Antibody Fv variants against a Pseudomonas syringae sulfate transporter

The starting design was an antibody Fv set against a sulfate transporter from the Pseudomonas syringae group, possibly a single domain of that protein.

Target sequence: MPTPDDNQADATRVQIDGELTIYTVTELAARLLPQITGAARVEVDLSQVTEMDGAGLQLLAVIQREAGKTGTSLRMTGQSKAVTETFELCNPGVVL

Starting design: VH: QVQLVESGGGVVRPGRSLRLSCAASGFTFRDYDFNWVRQAPGKGLEWVAYINYSGSTIYYRDSVKGRFTISRDDSKNTLYLQMNSLRTEDTAVYYCARSQVLQFQPGEERISFNVWGLGTTVTVSS VL: DIVMTQSPLSLSVTPGEPASISCRSSQSLLLSNGFSRLDWYLQKPGHSPQLLIYLGSERASGVPDRFSGSGSGTEYTLKISRVEAEDVGVYYCMQSKQTTLTFGQGTKLEIK

Modelled complex:
């Protein structure tokens, strides 16, 4: 008899590979948001992101907002140079 | 029914010890971070201690370091606060709070208290 | 430690009227993505605190849309567009920019 493991809704690891940009964020959102909001703890690995723009930054903000609504803990476990450079530049269009 | 219920409060003299417990139900305890937050009579909220999901990261406010120990027992779904060398200024209602971490970058953490317990009263008086 | 200062410390509001509570931090709470490491909590009389606003401006689940948070850097505001009797209590801002978390001193909201 297997030990009951209530962790089936546990830590989910999500990796974003390639572009995190205006050209990919809609598809990424559709694929990733259910995984993120369906778990208690999510780790997002951005170490394999090759390109990122302001739309990518906005997707990360949406992910954070949605995790906040569902009570999901969200942690970033890595970031590529493309991600680091985008964070350091600050999106000038963030003012809404 | 997500719930946190504290127990173990009481009236003690300065220098004595108490152990607070926080029983969790309605969610998977081992997936979350926890805090203790206290409120002295007629005063505001004051953060006391933090423990992450694995127990590997623990923080204390300066005034309780060396006297208080936060711990967790995932097999019992219970958070603890061991309070030694109690002082009159430790008199408060003690809340446990489930932390939500909303991190933007590695090594940078964000803590919001999205579930709170009912509180247990600790009175330290001579 | 980051010092959080609220004003006013008390206010009395006629039902249906707006209310505004300010919170100032001794250091910037702003993040690079435009959010801030600032929460608002409400403690109703006789109850535990409850999260209202996180990330400076985001409503927690179940919080009515008459509550809104705004601000950036070192100055933040919680607004209630139309105060209701159930909004009575003490409002606290809290910063989580540092590992030592600090709250404002609280703002008591009463119904006139």
């Amino acid at each position: 008899m297997p030990t009951p493991d209530d962790n089936q809704a546990d830590a989910t690891r999500v990796q974003i590979d390639g572009e995190l940009t205006i050209y990919t964020v809609t598809e990424l959102a559709a694929r990733l948001l259910p995984q993120i909001t369906g778990a208690a703890r999510v780790e997002v690995d951005l170490s394999q992101v090759t390109e990122m723009d302001g739309a990518g930054l906005q997707l990360l903000a949406v992910i954070q907002r949605e995790a906040g609504k569902t009570g999901t803990s969200l942690r970033m476990t890595g970031q590529s140079k493309a991600v680091t450079e985008t964070f350091e530049l600050c999106n000038p269009g963030v003012v809404l | 029914q997500v719930q946190l219920v504290e127990s173990g409060g009481g009236v003690v003299r300065p220098g004595r010890s108490l152990r607070l417990s926080c029983a969790a139900s309605g969610f998977t305890f081992r997936d979350y971070d926890f805090n203790w937050v206290r409120q002295a009579p007629g005063k505001g909220l004051e953060w006391v201690a933090y423990i992450n999901y694995s127990g590997s990261t623990i923080y204390y406010r300066d005034s309780v370091k060396g006297r208080f120990t936060i711990s967790r027992d995932d097999s019992k779904n219970t958070l603890y606060l061991q309070m030694n060398s109690l002082r009159t200024e430790d008199t408060a209602v003690y809340y446990c709070a489930r932390s939500q971490v909303l991190q933007f970058q590695p090594g940078e953490e964000r803590i919001s208290f999205n579930v709170w317990g009912l509180g247990t009263t600790v009175t330290v008086s001579s | 430690d980051i010092v959080m200062t609220q004003s006013p410390l008390s206010l009395s509001v006629t039902p249906g009227e707006p209310a505004s509570i300010s919170c100032r931090s001794s250091q910037s709470l702003l993040l690079s993505n435009g959010f801030s490491r600032l929460d608002w909590y409400l403690q109703k009389p006789g109850h535990s605190p409850q999260l209202l606003i996180y990330l400076g401006s985001e409503r927690a689940s179940g919080v009515p849309d008459r509550f809104s948070g705004s601000g950036s850097g070192t100055e933040y505001t919680l607004k209630i567009s139309r105060v209701e009797a159930e909004d009575v209590g003490v409002y606290y801002c809290m910063q989580s920019k540092q590992t030592t978390l600090t709250f404002g001193q609280g703002t008591k909201l009463e119904i006139k």

Nothing was measured in a lab: structures and outcomes alike were computed predictions. Binder residues are marked HC (heavy chain) or LC (light chain), and unmarked residues belong to the target. Numbering is sequential along each chain.

HC CDR3 ran alongside a target strand, with HC V101 and HC Q103 pairing backbone to backbone with L74. HC Q100 lay over G68, G71 and T72, where a helix gives way to that strand. The light chain covered the helix, from L57 to K69, through LC N33, LC F35, LC Y54, LC L55 and LC E58. HC CDR1 and CDR2 reached A40, R41 and R75.

Trial 1. Next to the starting design, the HC Q100F variant was predicted to bind the target far better. The glutamine had hydrogen-bonded to the backbone of A67 and T72. Phenylalanine gave up those bonds and lay against G68 and G71. Glycines leave the backbone exposed, and a flat ring probably covered that surface better than a flexible amide. This variant became the working design.

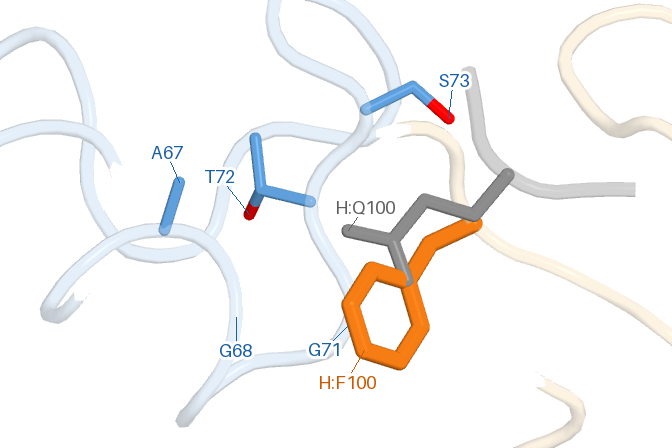
HC Q100F, with the old side chain in gray, the new one in orange and target A67, G68, G71, T72 and S73 in blue. Only one of the repeated predictions is pictured each time, with dashes for its possible hydrogen bonds; the discussion ignores those that don't recur across predictions.

Trial 2. Computed for HC V101G: weaker binding than the working design. The backbone hydrogen bonds to S73 and L74 survived, but the valine's contact with R75 disappeared, as did the salt bridge from HC D33 to R75. The valine may have steadied both that arginine and the loop's extended shape, which glycine supports poorly. It was kept.

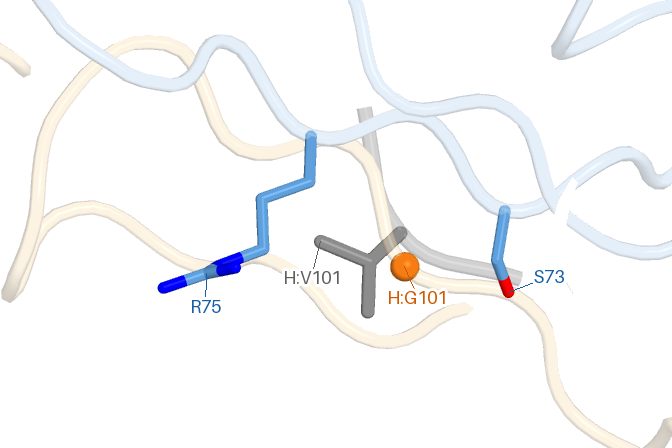
HC V101G beside target S73 and R75.

Trial 3. With LC L55E, predicted affinity fell far below that of the working design. The leucine had only grazed Q64 and R65, and the glutamate grazed Q64 alone, forming no salt bridge with R65. Such small contact differences do not explain the size of the loss, though partly burying an unpaired charge could. The leucine stayed.

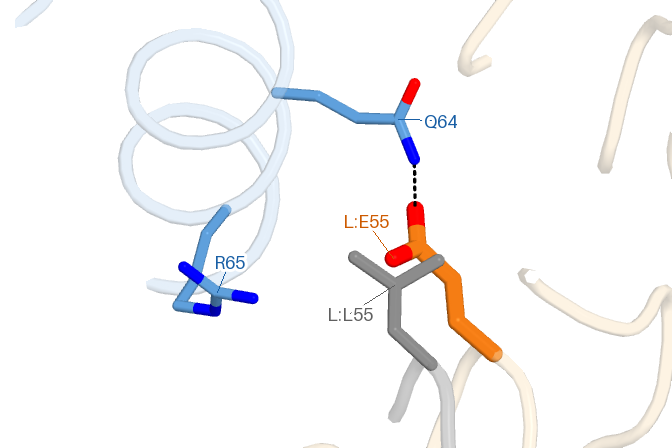
LC L55E beside target Q64 and R65.

Trial 4. Next to the working design, the variant with LC N33L and LC R37A was predicted to bind far better. LC N33 had been hydrogen-bonded to Q64. The leucine settled among L57, L60, A61 and F87 and made a backbone hydrogen bond with N91. LC position 37 had no steady target contact before or after. Filling that hydrophobic patch is a plausible reason for the gain, but neither change was tried alone. Both were carried forward.

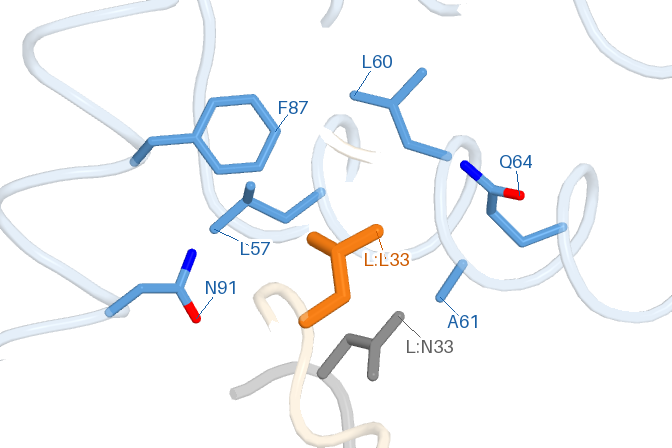
LC N33L among target L57, L60, A61, Q64, F87 and N91.

Trial 5. Computed for LC L33Y with LC Y54Q: essentially unaltered binding. The new tyrosine kept the leucine's contacts except L60. LC Q54 stayed against G68 and bonded to its backbone, replacing the bonds from LC Y54 to the backbone of R65 and K69. Each replacement seemed to do a similar job, although opposing effects could have cancelled. Neither was adopted.

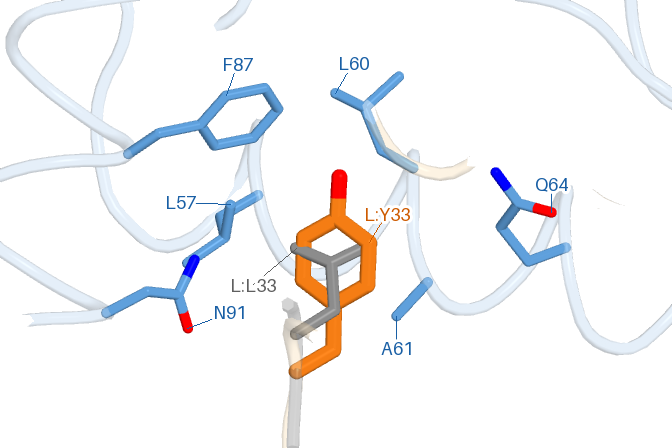
LC L33Y among target L57, L60, A61, Q64, F87 and N91.

Trial 6. With HC Y53R and HC F100W, predicted affinity was lowered relative to the working design. The arginine lay against R41, as the tyrosine had, but brought two positive charges together. The tryptophan added contact with S73 and a hydrogen bond to the T72 backbone, while HC V101 lost R75 and LC L33 lost F87. Repulsion, an oversized ring or both may have been responsible. The pair was dropped.

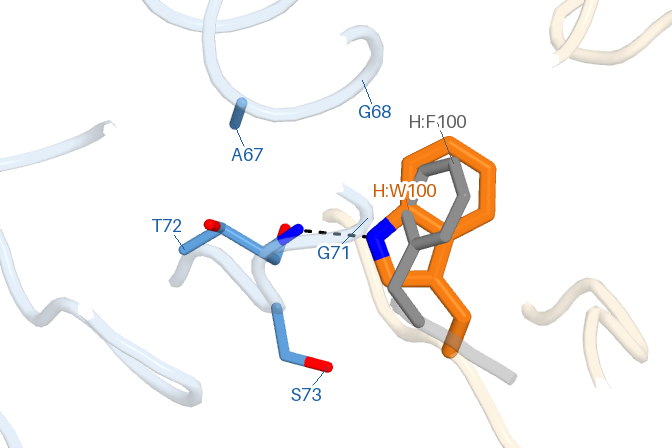
HC F100W with target A67, G68, G71, T72 and S73.

Trial 7. The variant with HC N52H and LC Q98M was predicted to bind about as well as the working design. Neither original residue had a steady target contact. The histidine just reached R75, and the methionine remained unengaged. A salt bridge appeared between HC D31 and R41 without evident benefit, and neither change was kept.

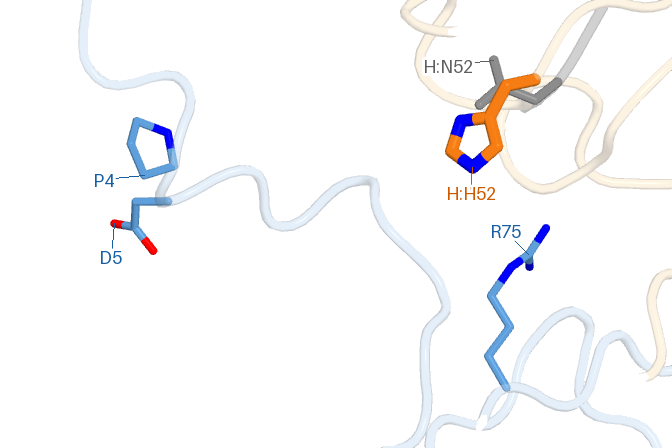
HC N52H with target P4, D5 and R75.

Trial 8. Computed for HC Y53S with HC L102S: tighter binding to the target. HC Y53 had rested against R41, which the serine only brushed. HC L102 had made glancing contacts between Q64 and L74, and its replacement kept just those two. Elsewhere, LC L30 gained contact with V94. Smaller side chains may have let the loops seat more comfortably, but the contacts give no clear explanation and the credit cannot be divided. Both serines entered the working design.

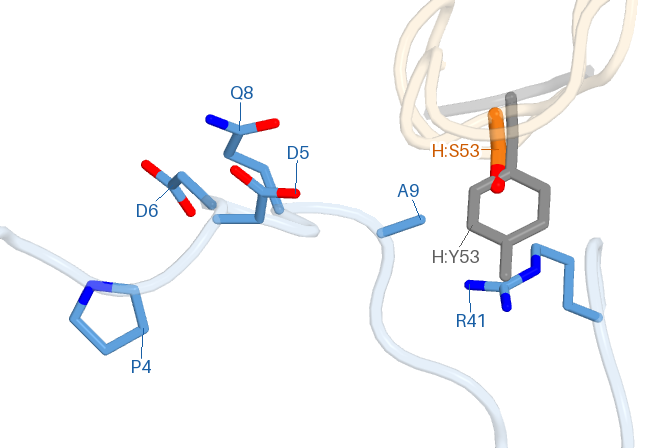
HC Y53S with target P4, D5, D6, Q8, A9 and R41.

Trial 9. With HC R30S, predicted affinity was neither clearly raised nor lowered. A faint contact with A9 gave way to an equally faint one with D10, and HC S54 gained a hydrogen bond to D6. The position appeared too peripheral for this exchange to matter, and the arginine was retained.

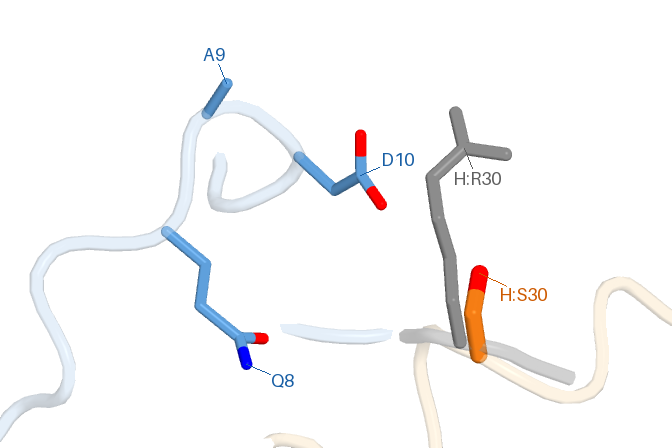
HC R30S near target Q8, A9 and D10.

Trial 10. Next to the working design, the HC S102E variant was modelled to bind about equally well. Glutamate made fuller contact with Q64 than serine had, but HC V101 lost R75 and LC L33 lost F87, while the light chain gained hydrogen bonds to N91 and V95. A longer, acidic side chain thus seemed tolerated here. The serine stayed.

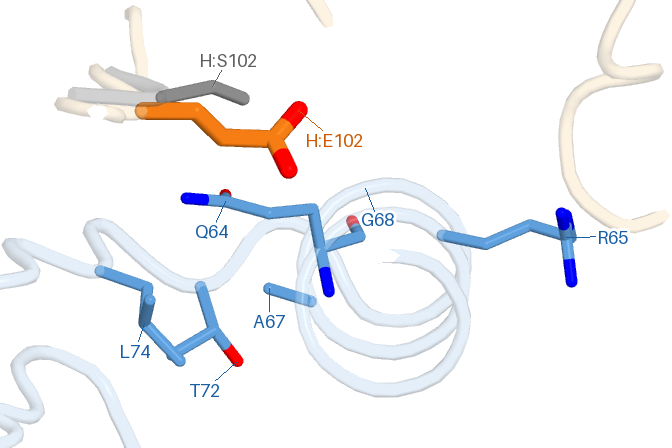
HC S102E with target Q64, R65, A67, G68, T72 and L74.

Trial 11. Computed for HC R30S with LC L31A: much the same binding. HC position 30 shifted from skimming A9 to skimming Q8, and LC position 31 only grazed V94 as either leucine or alanine. The neighbouring LC L30 lost its own contact with V94. Both replaced side chains probably contributed little, and the working design was unchanged.

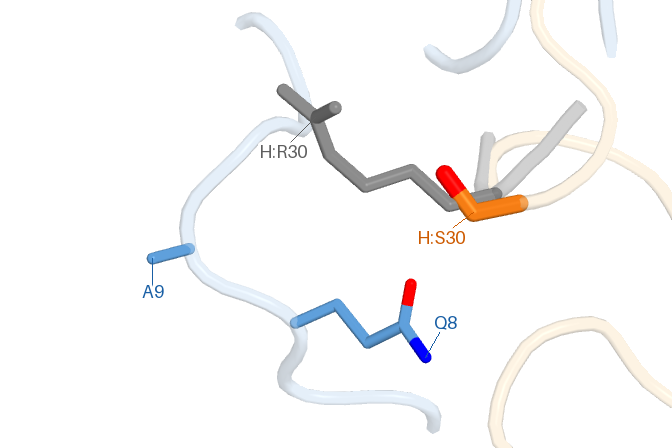
HC R30S near target Q8 and A9.

Trial 12. With HC R30S and HC Q105G, expected affinity stayed about level with the working design. The serine had no steady target contact, and the glycine gave up the glutamine's hydrogen bond to Q79. HC F104, however, gained a backbone hydrogen bond with Q79 and contact with M76, which may have compensated. Neither change was carried forward.

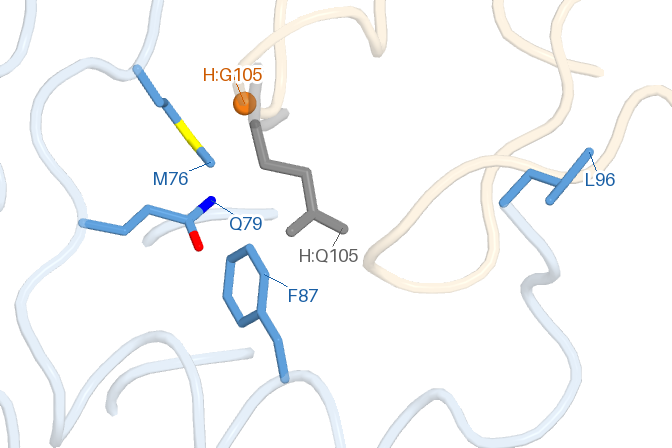
HC Q105G with target M76, Q79, F87 and L96.

Trial 13. The HC N114Q variant was predicted to bind about as well as the working design. The asparagine had just reached G71. Glutamine, one methylene longer, came near G68, K69 and T70 as well, but all these contacts were slight, apparently too slight to help. It was not adopted.

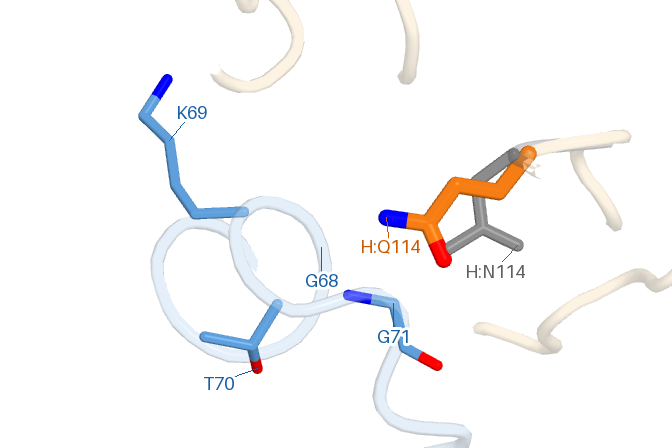
HC N114Q beside target G68, K69, T70 and G71.

Trial 14. Computed for HC D31S: roughly unaltered binding. The aspartate had lain against A40, whereas the serine hydrogen-bonded to D10. A neutral hydroxyl suits an acidic neighbour, but a hydrogen bond at the rim competes with water and may be worth little. The aspartate remained.

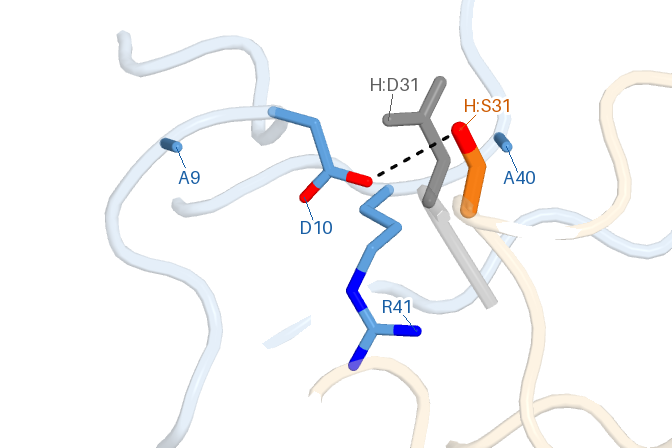
HC D31S with target A9, D10, A40 and R41.

Trial 15. With HC R30N and HC S102R, predicted affinity was greatly lowered relative to the working design. HC position 30 traded a light touch on A9 for one on N7, and HC R102, like the serine, only brushed Q64 and L74. Hydrogen bonds from HC Q105 to Q79 and from LC R59 to K69 were lost. Since HC position 30 had tolerated serine, suspicion falls on the new arginine, a bulky cation near a helix bearing R65 and K69. Neither change was isolated, and both were dropped.

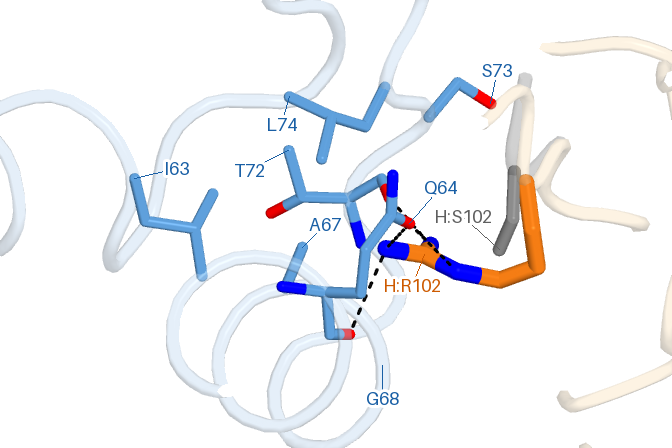
HC S102R with target I63, Q64, A67, G68, T72, S73 and L74.

Trial 16. Next to the working design, the LC R59E variant was predicted to bind about equally well. Both residues made the same backbone hydrogen bond with K69. An interaction through the main chain would explain why reversing the charge mattered so little. The arginine was kept.

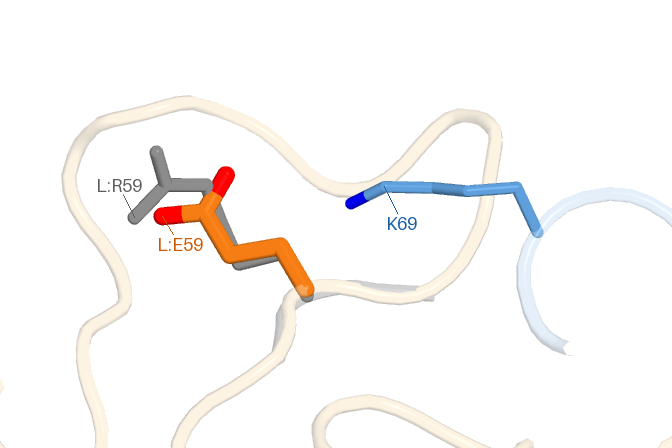
LC R59E beside target K69.

Trial 17. Computed for HC F104W: weaker binding to the target. The phenylalanine had rested on Q64, while tryptophan also reached V44, L60, I63, L74 and M76. In exchange, HC F100 lost T72, HC Q105 lost its bond to Q79 and LC L30 lost V94. The larger ring may have wedged between helix and strand at the expense of the surrounding fit. It was not kept.

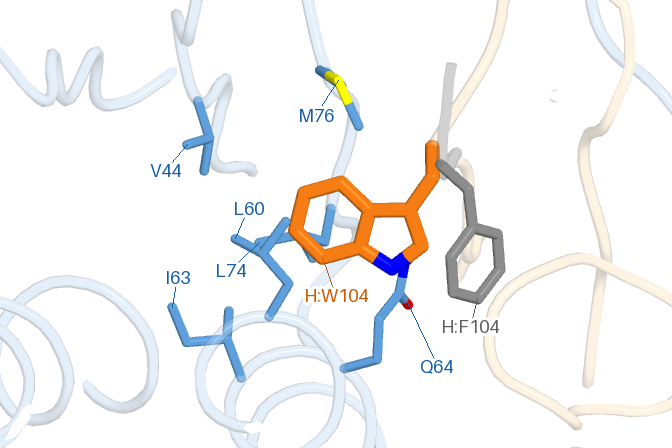
HC F104W among target V44, L60, I63, Q64, L74 and M76.

The best design overall was that of trial 8, carrying HC Y53S, HC Q100F, HC L102S, LC N33L and LC R37A. It was predicted to bind far better than the start, and its interface was modelled with confidence.

Final design: VH: QVQLVESGGGVVRPGRSLRLSCAASGFTFRDYDFNWVRQAPGKGLEWVAYINSSGSTIYYRDSVKGRFTISRDDSKNTLYLQMNSLRTEDTAVYYCARSFVSQFQPGEERISFNVWGLGTTVTVSS VL: DIVMTQSPLSLSVTPGEPASISCRSSQSLLLSLGFSALDWYLQKPGHSPQLLIYLGSERASGVPDRFSGSGSGTEYTLKISRVEAEDVGVYYCMQSKQTTLTFGQGTKLEIK

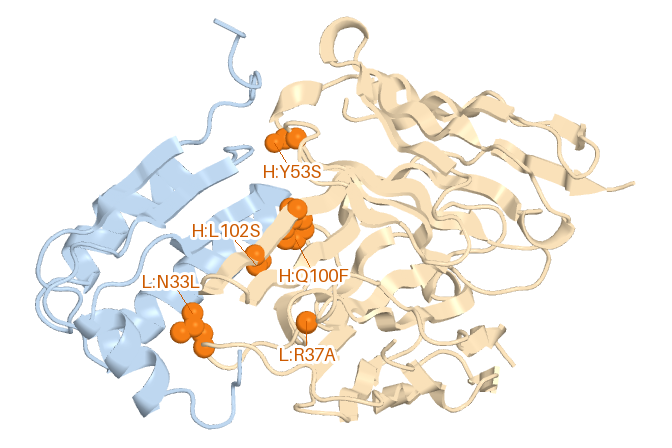
The whole final complex, with the target in pale blue, the binder in pale orange and the side chains that differ from the start as orange spheres.

The predictions favor hydrophobic cover at two places: phenylalanine at HC position 100 over G68 and G71, and leucine, or perhaps tyrosine, at LC position 33 on the patch around L57, A61 and F87. Only the first was established by a single change, as the leucine came with LC R37A. They also favor keeping the backbone pairing of HC V101 and HC Q103 with the target strand, with the valine against R75. LC F35, LC Y54 and LC E58 covered the helix in the final model, though none was varied alone. Serines at HC positions 53 and 102 were favored as a pair, while changes at the rim generally offered little.

The predictions argue against glycine at HC position 101, glutamate in place of LC L55 and tryptophan in place of HC F104. On the weaker evidence of paired changes, they also discourage arginine at HC positions 53 and 102 and tryptophan at HC position 100.